A tyrosine sits on one of the helices of UPF0102 protein ROA7450_00988, from Roseovarius, with arginines a turn or two away and a strand and several loops nearby. This is the site for a 93-residue helical minibinder, altered here step by step. Structures and outcomes alike are computed, so read every effect on binding as a prediction.

The target sequence: MPKSQPKPNCATIEARAQRTGATAFLAGFTAEDQVAAVYQRRGATIQKRRWQGQGGEIDLIVQEGDVFVFVEVKKARSFQAAAARLHPRQMRRIYGAASEYLELLPKGELTSSRFDCAVVDVQGHIKVIENAFGHF

The starting binder: MTLKEAFSKQVDSKVDNLSKKLPKSSQKELAKLAEKMKKEALKQPPESLDTLFTSFDIKVAKIFRKVFPDDDDPLYAIAAYQKKFRELKRKLQ

Predicted starting complex, target first:
Amino acid sequence: MPKSQPKPNCATIEARAQRTGATAFLAGFTAEDQVAAVYQRRGATIQKRRWQGQGGEIDLIVQEGDVFVFVEVKKARSFQAAAARLHPRQMRRIYGAASEYLELLPKGELTSSRFDCAVVDVQGHIKVIENAFGHF
Amino acid sequence: MTLKEAFSKQVDSKVDNLSKKLPKSSQKELAKLAEKMKKEALKQPPESLDTLFTSFDIKVAKIFRKVFPDDDDPLYAIAAYQKKFRELKRKLQ
Repeated sequence: MPKSQPKPNCATIEARAQRTGATAFLAGFTAEDQVAAVYQRRGATIQKRRWQGQGGEIDLIVQEGDVFVFVEVKKARSFQAAAARLHPRQMRRIYGAASEYLELLPKGELTSSRFDCAVVDVQGHIKVIENAFGHF
Repeated sequence: MTLKEAFSKQVDSKVDNLSKKLPKSSQKELAKLAEKMKKEALKQPPESLDTLFTSFDIKVAKIFRKVFPDDDDPLYAIAAYQKKFRELKRKLQ
């Protein structure tokens, strides 16, 4: 499904860019692997990769302190080309899968969570956009 | 107004608006969830409130999916209140 993204980029008011100093030799690594490494360098632990819920798949689940971060990984020609709201179908899938995952945790629905979008461009540069859902 | 008061205000506003679209059993479920979230917000440090609000959105979306399993339109309305909370947060600090 092609991404039609003419809107303002996923870098909303509170989005944060992440430098990609480790991407220079990323031949043979997936975009998800590259993004996981960015989070690990920030001190996060990787909880799941390509986690399958009954309602959908989450590309990456990490834990930053007490916060569980559900990450959608996007490949794009440029960060501007990745800009846009997530499609409603994609949001539905991610919300459903995140809900299933959270129910496995001790605090369940009270667990602090974040949805991030990590964009990987054709050169392997990575930009992490925190709180990417519905955030204009 | 404190940030925790802003959180509670946005949770209440979300419930008031979204409950109109739900049957009574789901309205009760949403109200119970909202009370849990407001109580949890009182225990959390202020910097955690954005992520706690995201957890609320996830559960609200689950309630709506049970009622409207094939309709994705409510998801934008559900997410809009976090944007408003963040706007209030920016003004408070």

The binder's third helix runs from the target's strand at Ser113 across to that tyrosine, Tyr95. Its second helix meets the target loop holding Glu109 and Leu110, and its fourth lies by the target's Pro88 and Arg92. Each step is compared with the running best, initially this design.

The binder carrying arginine in place of Ser55 shows a large loss of predicted affinity. This third-helix serine hydrogen-bonds to the target's Ser113 and the backbone of Thr111. With arginine, the model cannot place the binder reliably, probably because such a long side chain has no room where a small hydroxyl fits. Serine stays.

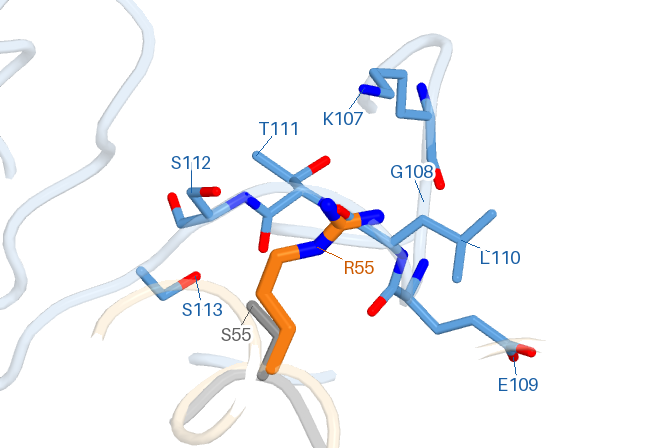
Arginine (orange) in place of Ser55 (gray), overlaid on the earlier pose, with target residues in blue, including Thr111 and Ser113. Throughout, dashed lines are the polar contacts of just the one model drawn; a bond that most other predictions lack is treated as absent in the text.

Alanine in place of Val60 keeps modelled affinity at about baseline. Although this position is on the third helix, neither side chain makes lasting contact with the target, so trimming it seems to cost the interface nothing. Valine remains.

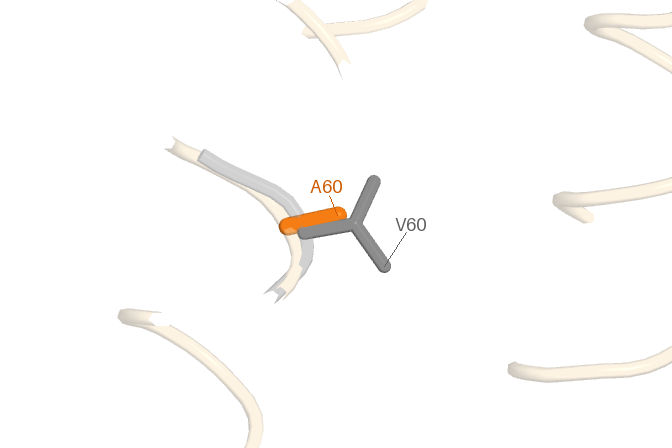
Alanine in place of Val60, with no target residue near enough to draw.

For serine in place of Thr51, the model expects binding to hold. Both residues rest against the target's Val67, Ser112 and Ser113, and both form a backbone-to-backbone hydrogen bond with Ser113. Threonine's additional hydrogen bond to Ser112 disappears, which suggests it is dispensable. The running best keeps threonine.

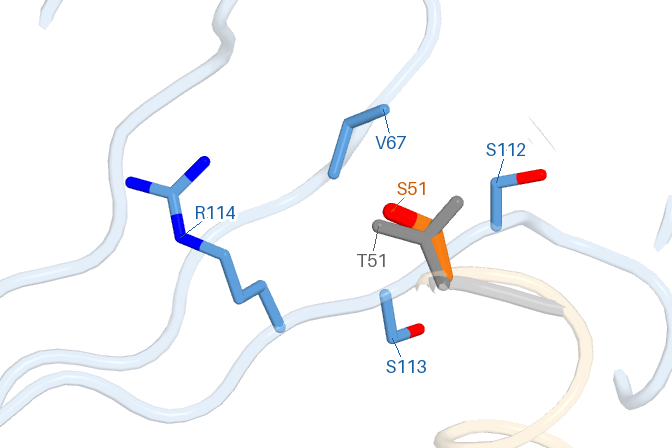
Serine in place of Thr51, beside the target's Val67, Ser112 and Ser113.

The variant with leucine in place of Ile58 is, as modelled, a weaker binder. From the middle of the third helix, isoleucine nestles among the target's Tyr95, Ala98, Ser99, Leu102 and Phe115. Leucine is just as greasy but branches farther from the backbone, and its complex has no dependable arrangement. This largely hydrophobic patch appears to care about shape, and isoleucine stays.

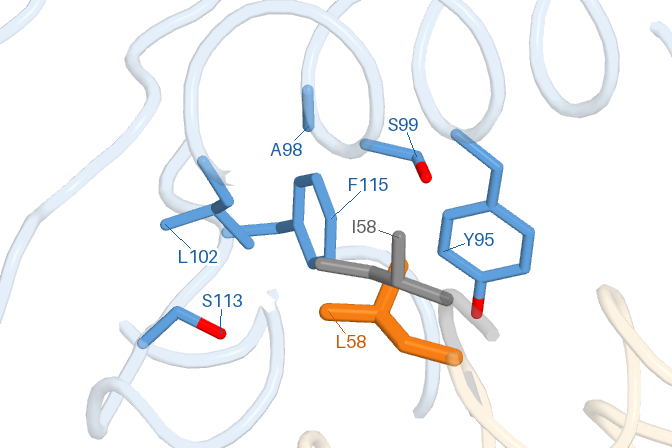
Leucine in place of Ile58, among the target's Tyr95, Ala98, Leu102 and Phe115.

In this model, glutamine in place of Arg86 leaves the binder no better or worse at binding. The fourth-helix arginine only grazes the target's Asn131, Gly134 and His135, and glutamine just brushes Asn131. Such marginal contacts presumably contribute little. The change is not kept.

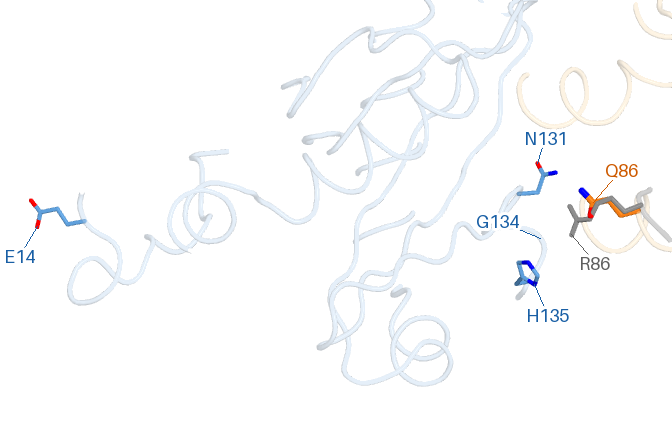
Glutamine in place of Arg86, near the target's Asn131, Gly134 and His135.

Glutamine in place of Leu75 is predicted to weaken binding. Leucine reaches from the fourth helix to the target's Met91, Arg92 and Tyr95, and without it the binder's placement becomes uncertain. A polar amide is likely a poor partner for methionine, an aromatic ring and the hydrocarbon stem of an arginine. Leucine is retained.

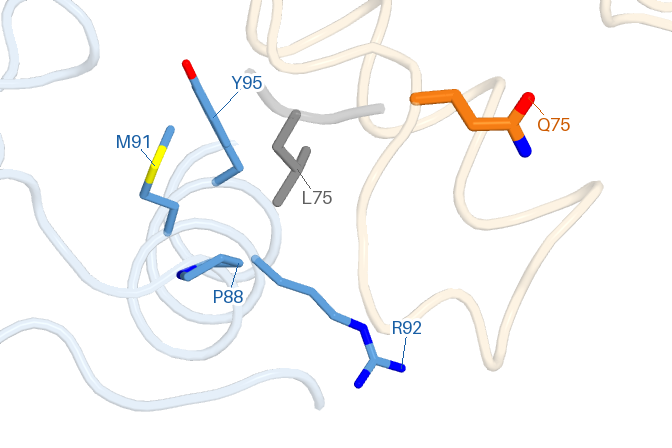
Glutamine in place of Leu75, overlaid on the earlier pose by the target's Met91, Arg92 and Tyr95.

The binder carrying isoleucine in place of Thr51 and lysine in place of Tyr76 shows a large drop in computed affinity. Thr51 sits against the target's strand, while Tyr76 covers the target's Pro88 and Met91 and hydrogen-bonds to the backbone of Leu86. The variant finds no convincing fit. Extra bulk at the strand or a charge replacing the ring could be responsible, but the two cannot be separated. Both are dropped.

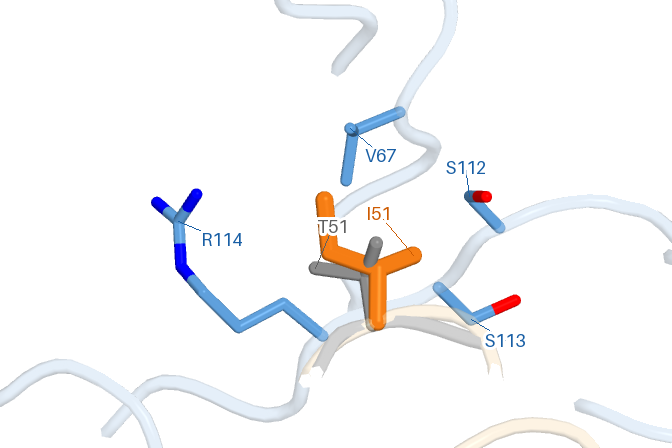
Isoleucine in place of Thr51, overlaid on the earlier pose by the target's Val67, Ser112 and Ser113.

Glutamine in place of Arg65 raises predicted affinity. At the end of the third helix, arginine hydrogen-bonds to the backbone of the target's Arg92, but also brings two positive charges close together. Glutamine keeps the hydrogen bond and settles against Arg92. Relief of that repulsion is the likely benefit, and this variant becomes the running best.

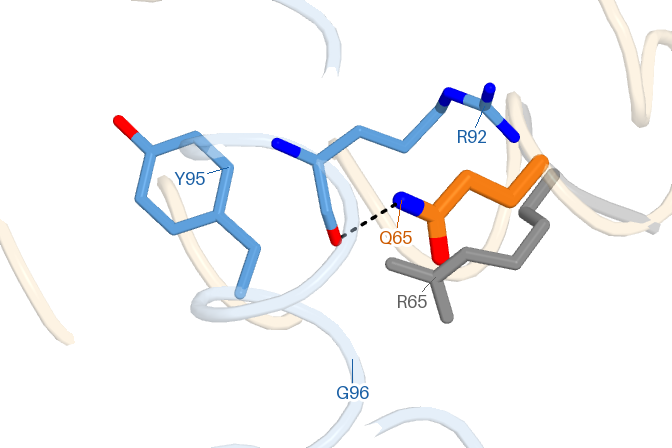
Glutamine in place of Arg65, next to the target's Arg92 and Tyr95.

For phenylalanine in place of Lys36 with glutamate in place of Asp72, the model expects binding to fall sharply. Lys36, on the second helix, forms a salt bridge with the target's Glu109. Asp72, on the fourth, forms one with Arg92 and lies against Pro88. The variant's position on the target is unresolved. Phenylalanine cannot pair charges, and glutamate may reach too far, but either could be the cause. Neither is kept.

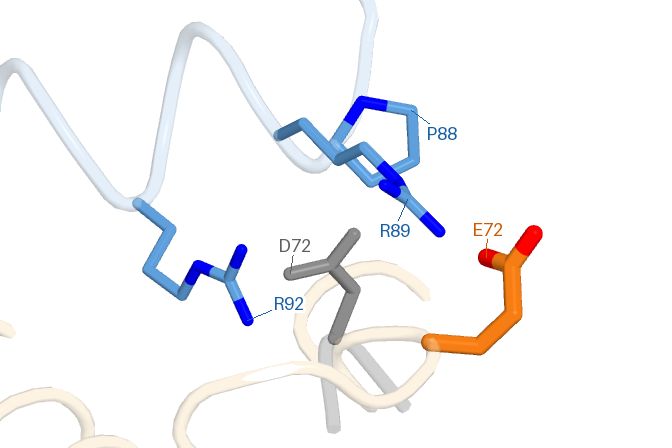
Glutamate in place of Asp72, near the target's Pro88, Arg89 and Arg92.

The variant with alanine in place of Leu33 is, as modelled, a much stronger binder. The second-helix leucine leans on the target's Glu109, whereas alanine has no lasting target contact, and the binder's Leu52 also loses its contact with the target's Leu110. Fewer contacts do not explain the gain, though taking a greasy group away from a charged one might help. Alanine joins the running best.

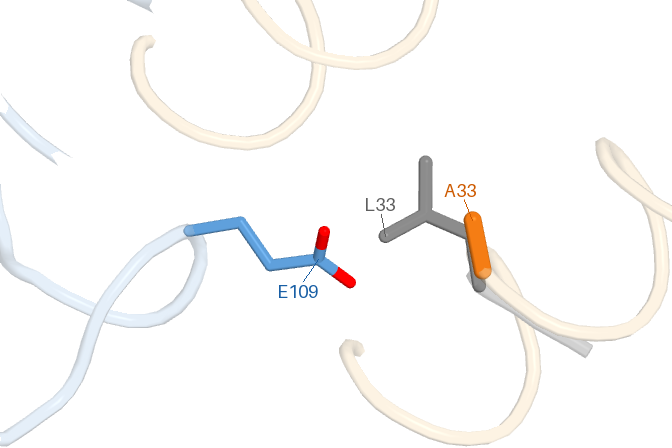
Alanine in place of Leu33, near the target's Glu109.

In this model, proline in place of Asp71 with leucine in place of Tyr76 leaves the binder worse at binding. Proline, in the loop before the fourth helix, lies against the target's Arg92, which aspartate only skimmed. Leucine still meets Pro88 but loses tyrosine's contact with Phe136. The binder's Pro69, Asp72 and Leu75 also lose contacts with the target's Arg92, Arg89 and Met91, respectively. The pair seems to loosen this corner and is set aside.

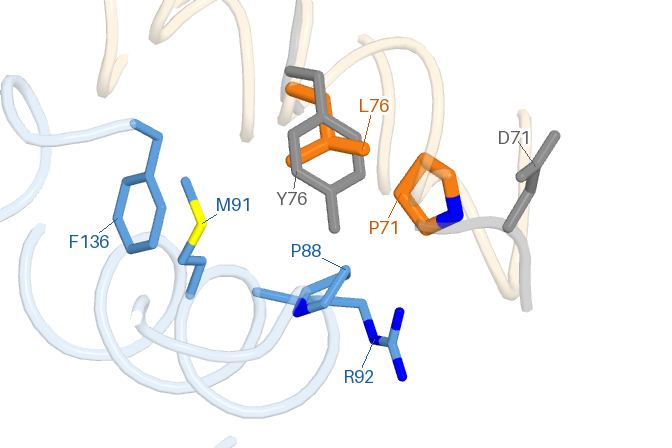
Proline in place of Asp71 and leucine in place of Tyr76, with the target's Pro88, Arg92 and Phe136.

Lysine in place of Ser48 with glutamine in place of Asp57 is expected to weaken binding. On the third helix, lysine trades a faint touch on the target's Ser112 for a salt bridge with Asp66, while position 57 only grazes Tyr95 either way. The binder's Asp72 loses contact with the target's Arg89. These shifts do not clearly account for the result, but a new salt bridge evidently guarantees nothing. Both changes are dropped.

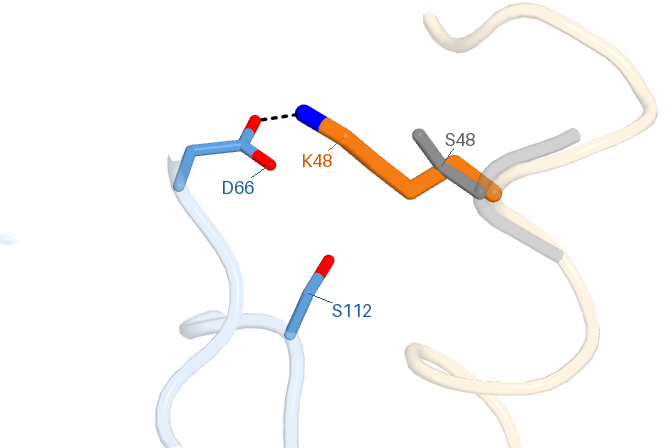
Lysine in place of Ser48, with the target's Asp66 and Ser112.

The binder carrying isoleucine in place of Leu75 and glycine in place of Ala80 shows a gain in predicted affinity. Isoleucine meets the same target residues as leucine, Met91, Arg92 and Tyr95, and position 80 stays clear of lasting contact. Elsewhere, the binder's Asp57 settles against Tyr95, its Asp70 gains a salt bridge with Arg92, and its Tyr76 regains the hydrogen bond to Leu86's backbone. The fourth helix may be seating better, though neither change can be credited alone. Both enter the running best.

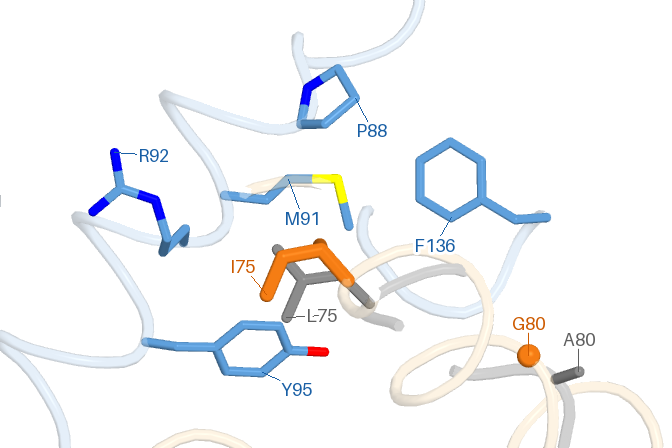
Isoleucine in place of Leu75 and glycine in place of Ala80, with the target's Met91, Arg92, Tyr95 and Phe136.

Alanine in place of Ser48 with tyrosine in place of Asp70 keeps computed affinity near baseline. Position 48 just brushes the target's Ser112 before and after. In the binder's loop, tyrosine gives up the salt bridge to Arg92 and scarcely reaches it. That bridge looks optional, perhaps because the binder's Asp72 also pairs with Arg92. The running best stands.

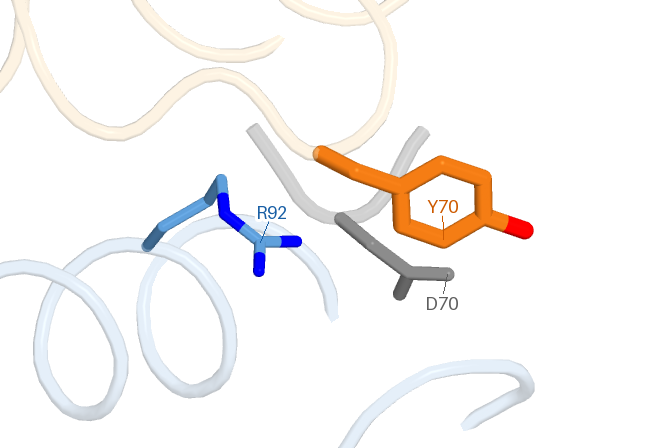
Tyrosine in place of Asp70, near the target's Arg92.

For alanine in place of Asp70 with leucine in place of Lys83, the model expects binding to fall steeply. Asp70 pairs with the target's Arg92, and Lys83, on the fourth helix, lies against the terminal Phe136. No trustworthy complex emerges. Since the previous step tolerates losing Asp70, suspicion leans toward the lysine's removal, but neither change is tested alone. Both original residues stay.

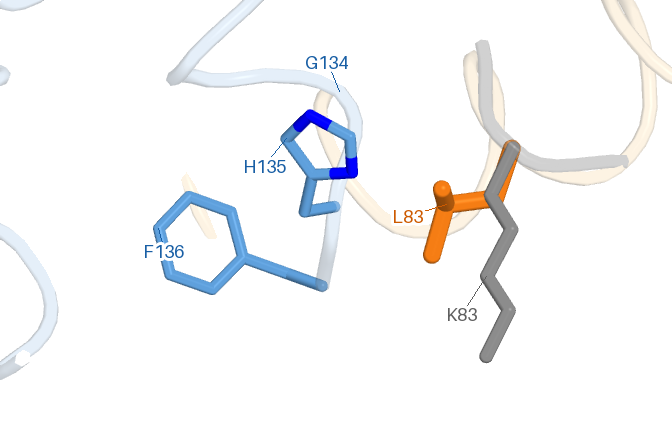
Leucine in place of Lys83, overlaid on the earlier pose by the target's His135 and Phe136.

The variant with phenylalanine in place of Leu52 is, as modelled, no different as a binder. The third-helix leucine only skims the target's Leu110 and Ser112, while the larger ring rests on Ser112. The binder's Thr54 gains contact with the target's Arg114, but its Lys62 loses Ser99 and its Gln65 loses Arg92. Gains at one end of the helix may offset losses at the other. Leucine remains.

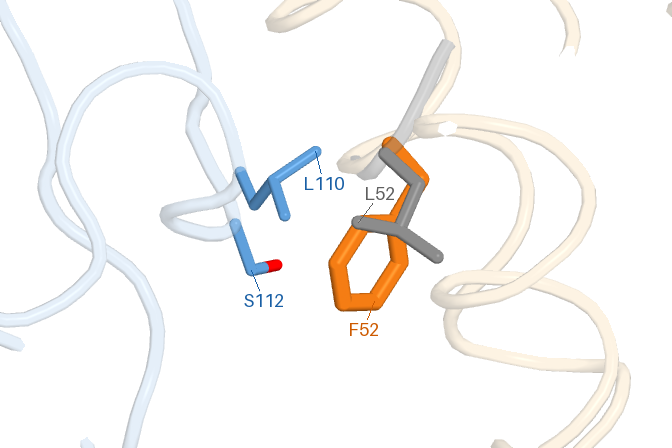
Phenylalanine in place of Leu52, by the target's Leu110 and Ser112.

In this model, glutamine in place of Lys59 leaves binding about where it was. The third-helix lysine forms a salt bridge with the target's Glu109. Glutamine stays against that residue and hydrogen-bonds to its backbone instead, while the binder's Lys62 loses contact with the target's Ser99. A neutral polar partner seems sufficient here, but the change is not adopted.

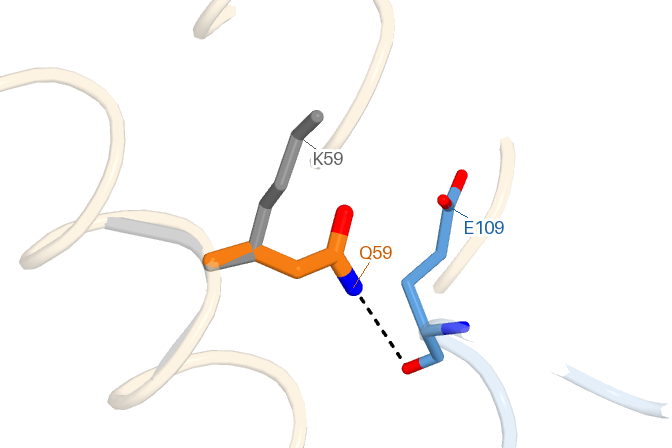
Glutamine in place of Lys59, with the old binder overlaid on the new pose near the target's Glu109.

The best design overall carries Ala33, Gln65, Ile75 and Gly80. It is predicted to bind far better than the start, with a confidently modelled interface.

Its sequence: MTLKEAFSKQVDSKVDNLSKKLPKSSQKELAKAAEKMKKEALKQPPESLDTLFTSFDIKVAKIFQKVFPDDDDPIYAIAGYQKKFRELKRKLQ

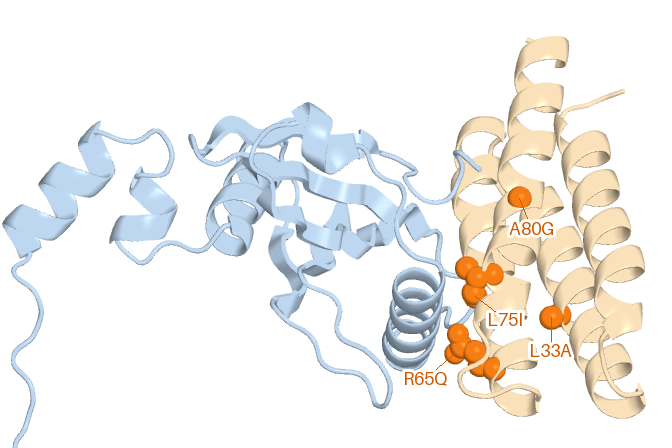
The final complex, with the target pale blue, the binder pale orange and the changed side chains as orange spheres.

For this target, the predictions favor a hydrophobic center on the binder: isoleucine at 58 against the target's Tyr95, Leu102 and Phe115, and leucine or isoleucine at 75 against Met91. At the target's strand, they favor small hydroxyl side chains, serine at 55 and threonine or serine at 51. Beside the target's Arg92, they favor neutral glutamine at 65, and near Glu109, alanine at 33 and lysine or glutamine at 59. The binder's Lys36, Asp72, Tyr76 and Lys83 look worth keeping, although each is changed only as part of a pair.

The same predictions argue against arginine at 55 or 65, leucine at 33 or 58, and a polar amide at 75. They also give little reason to chase contacts for their own sake, since the largest modelled gain comes from a change that removes some.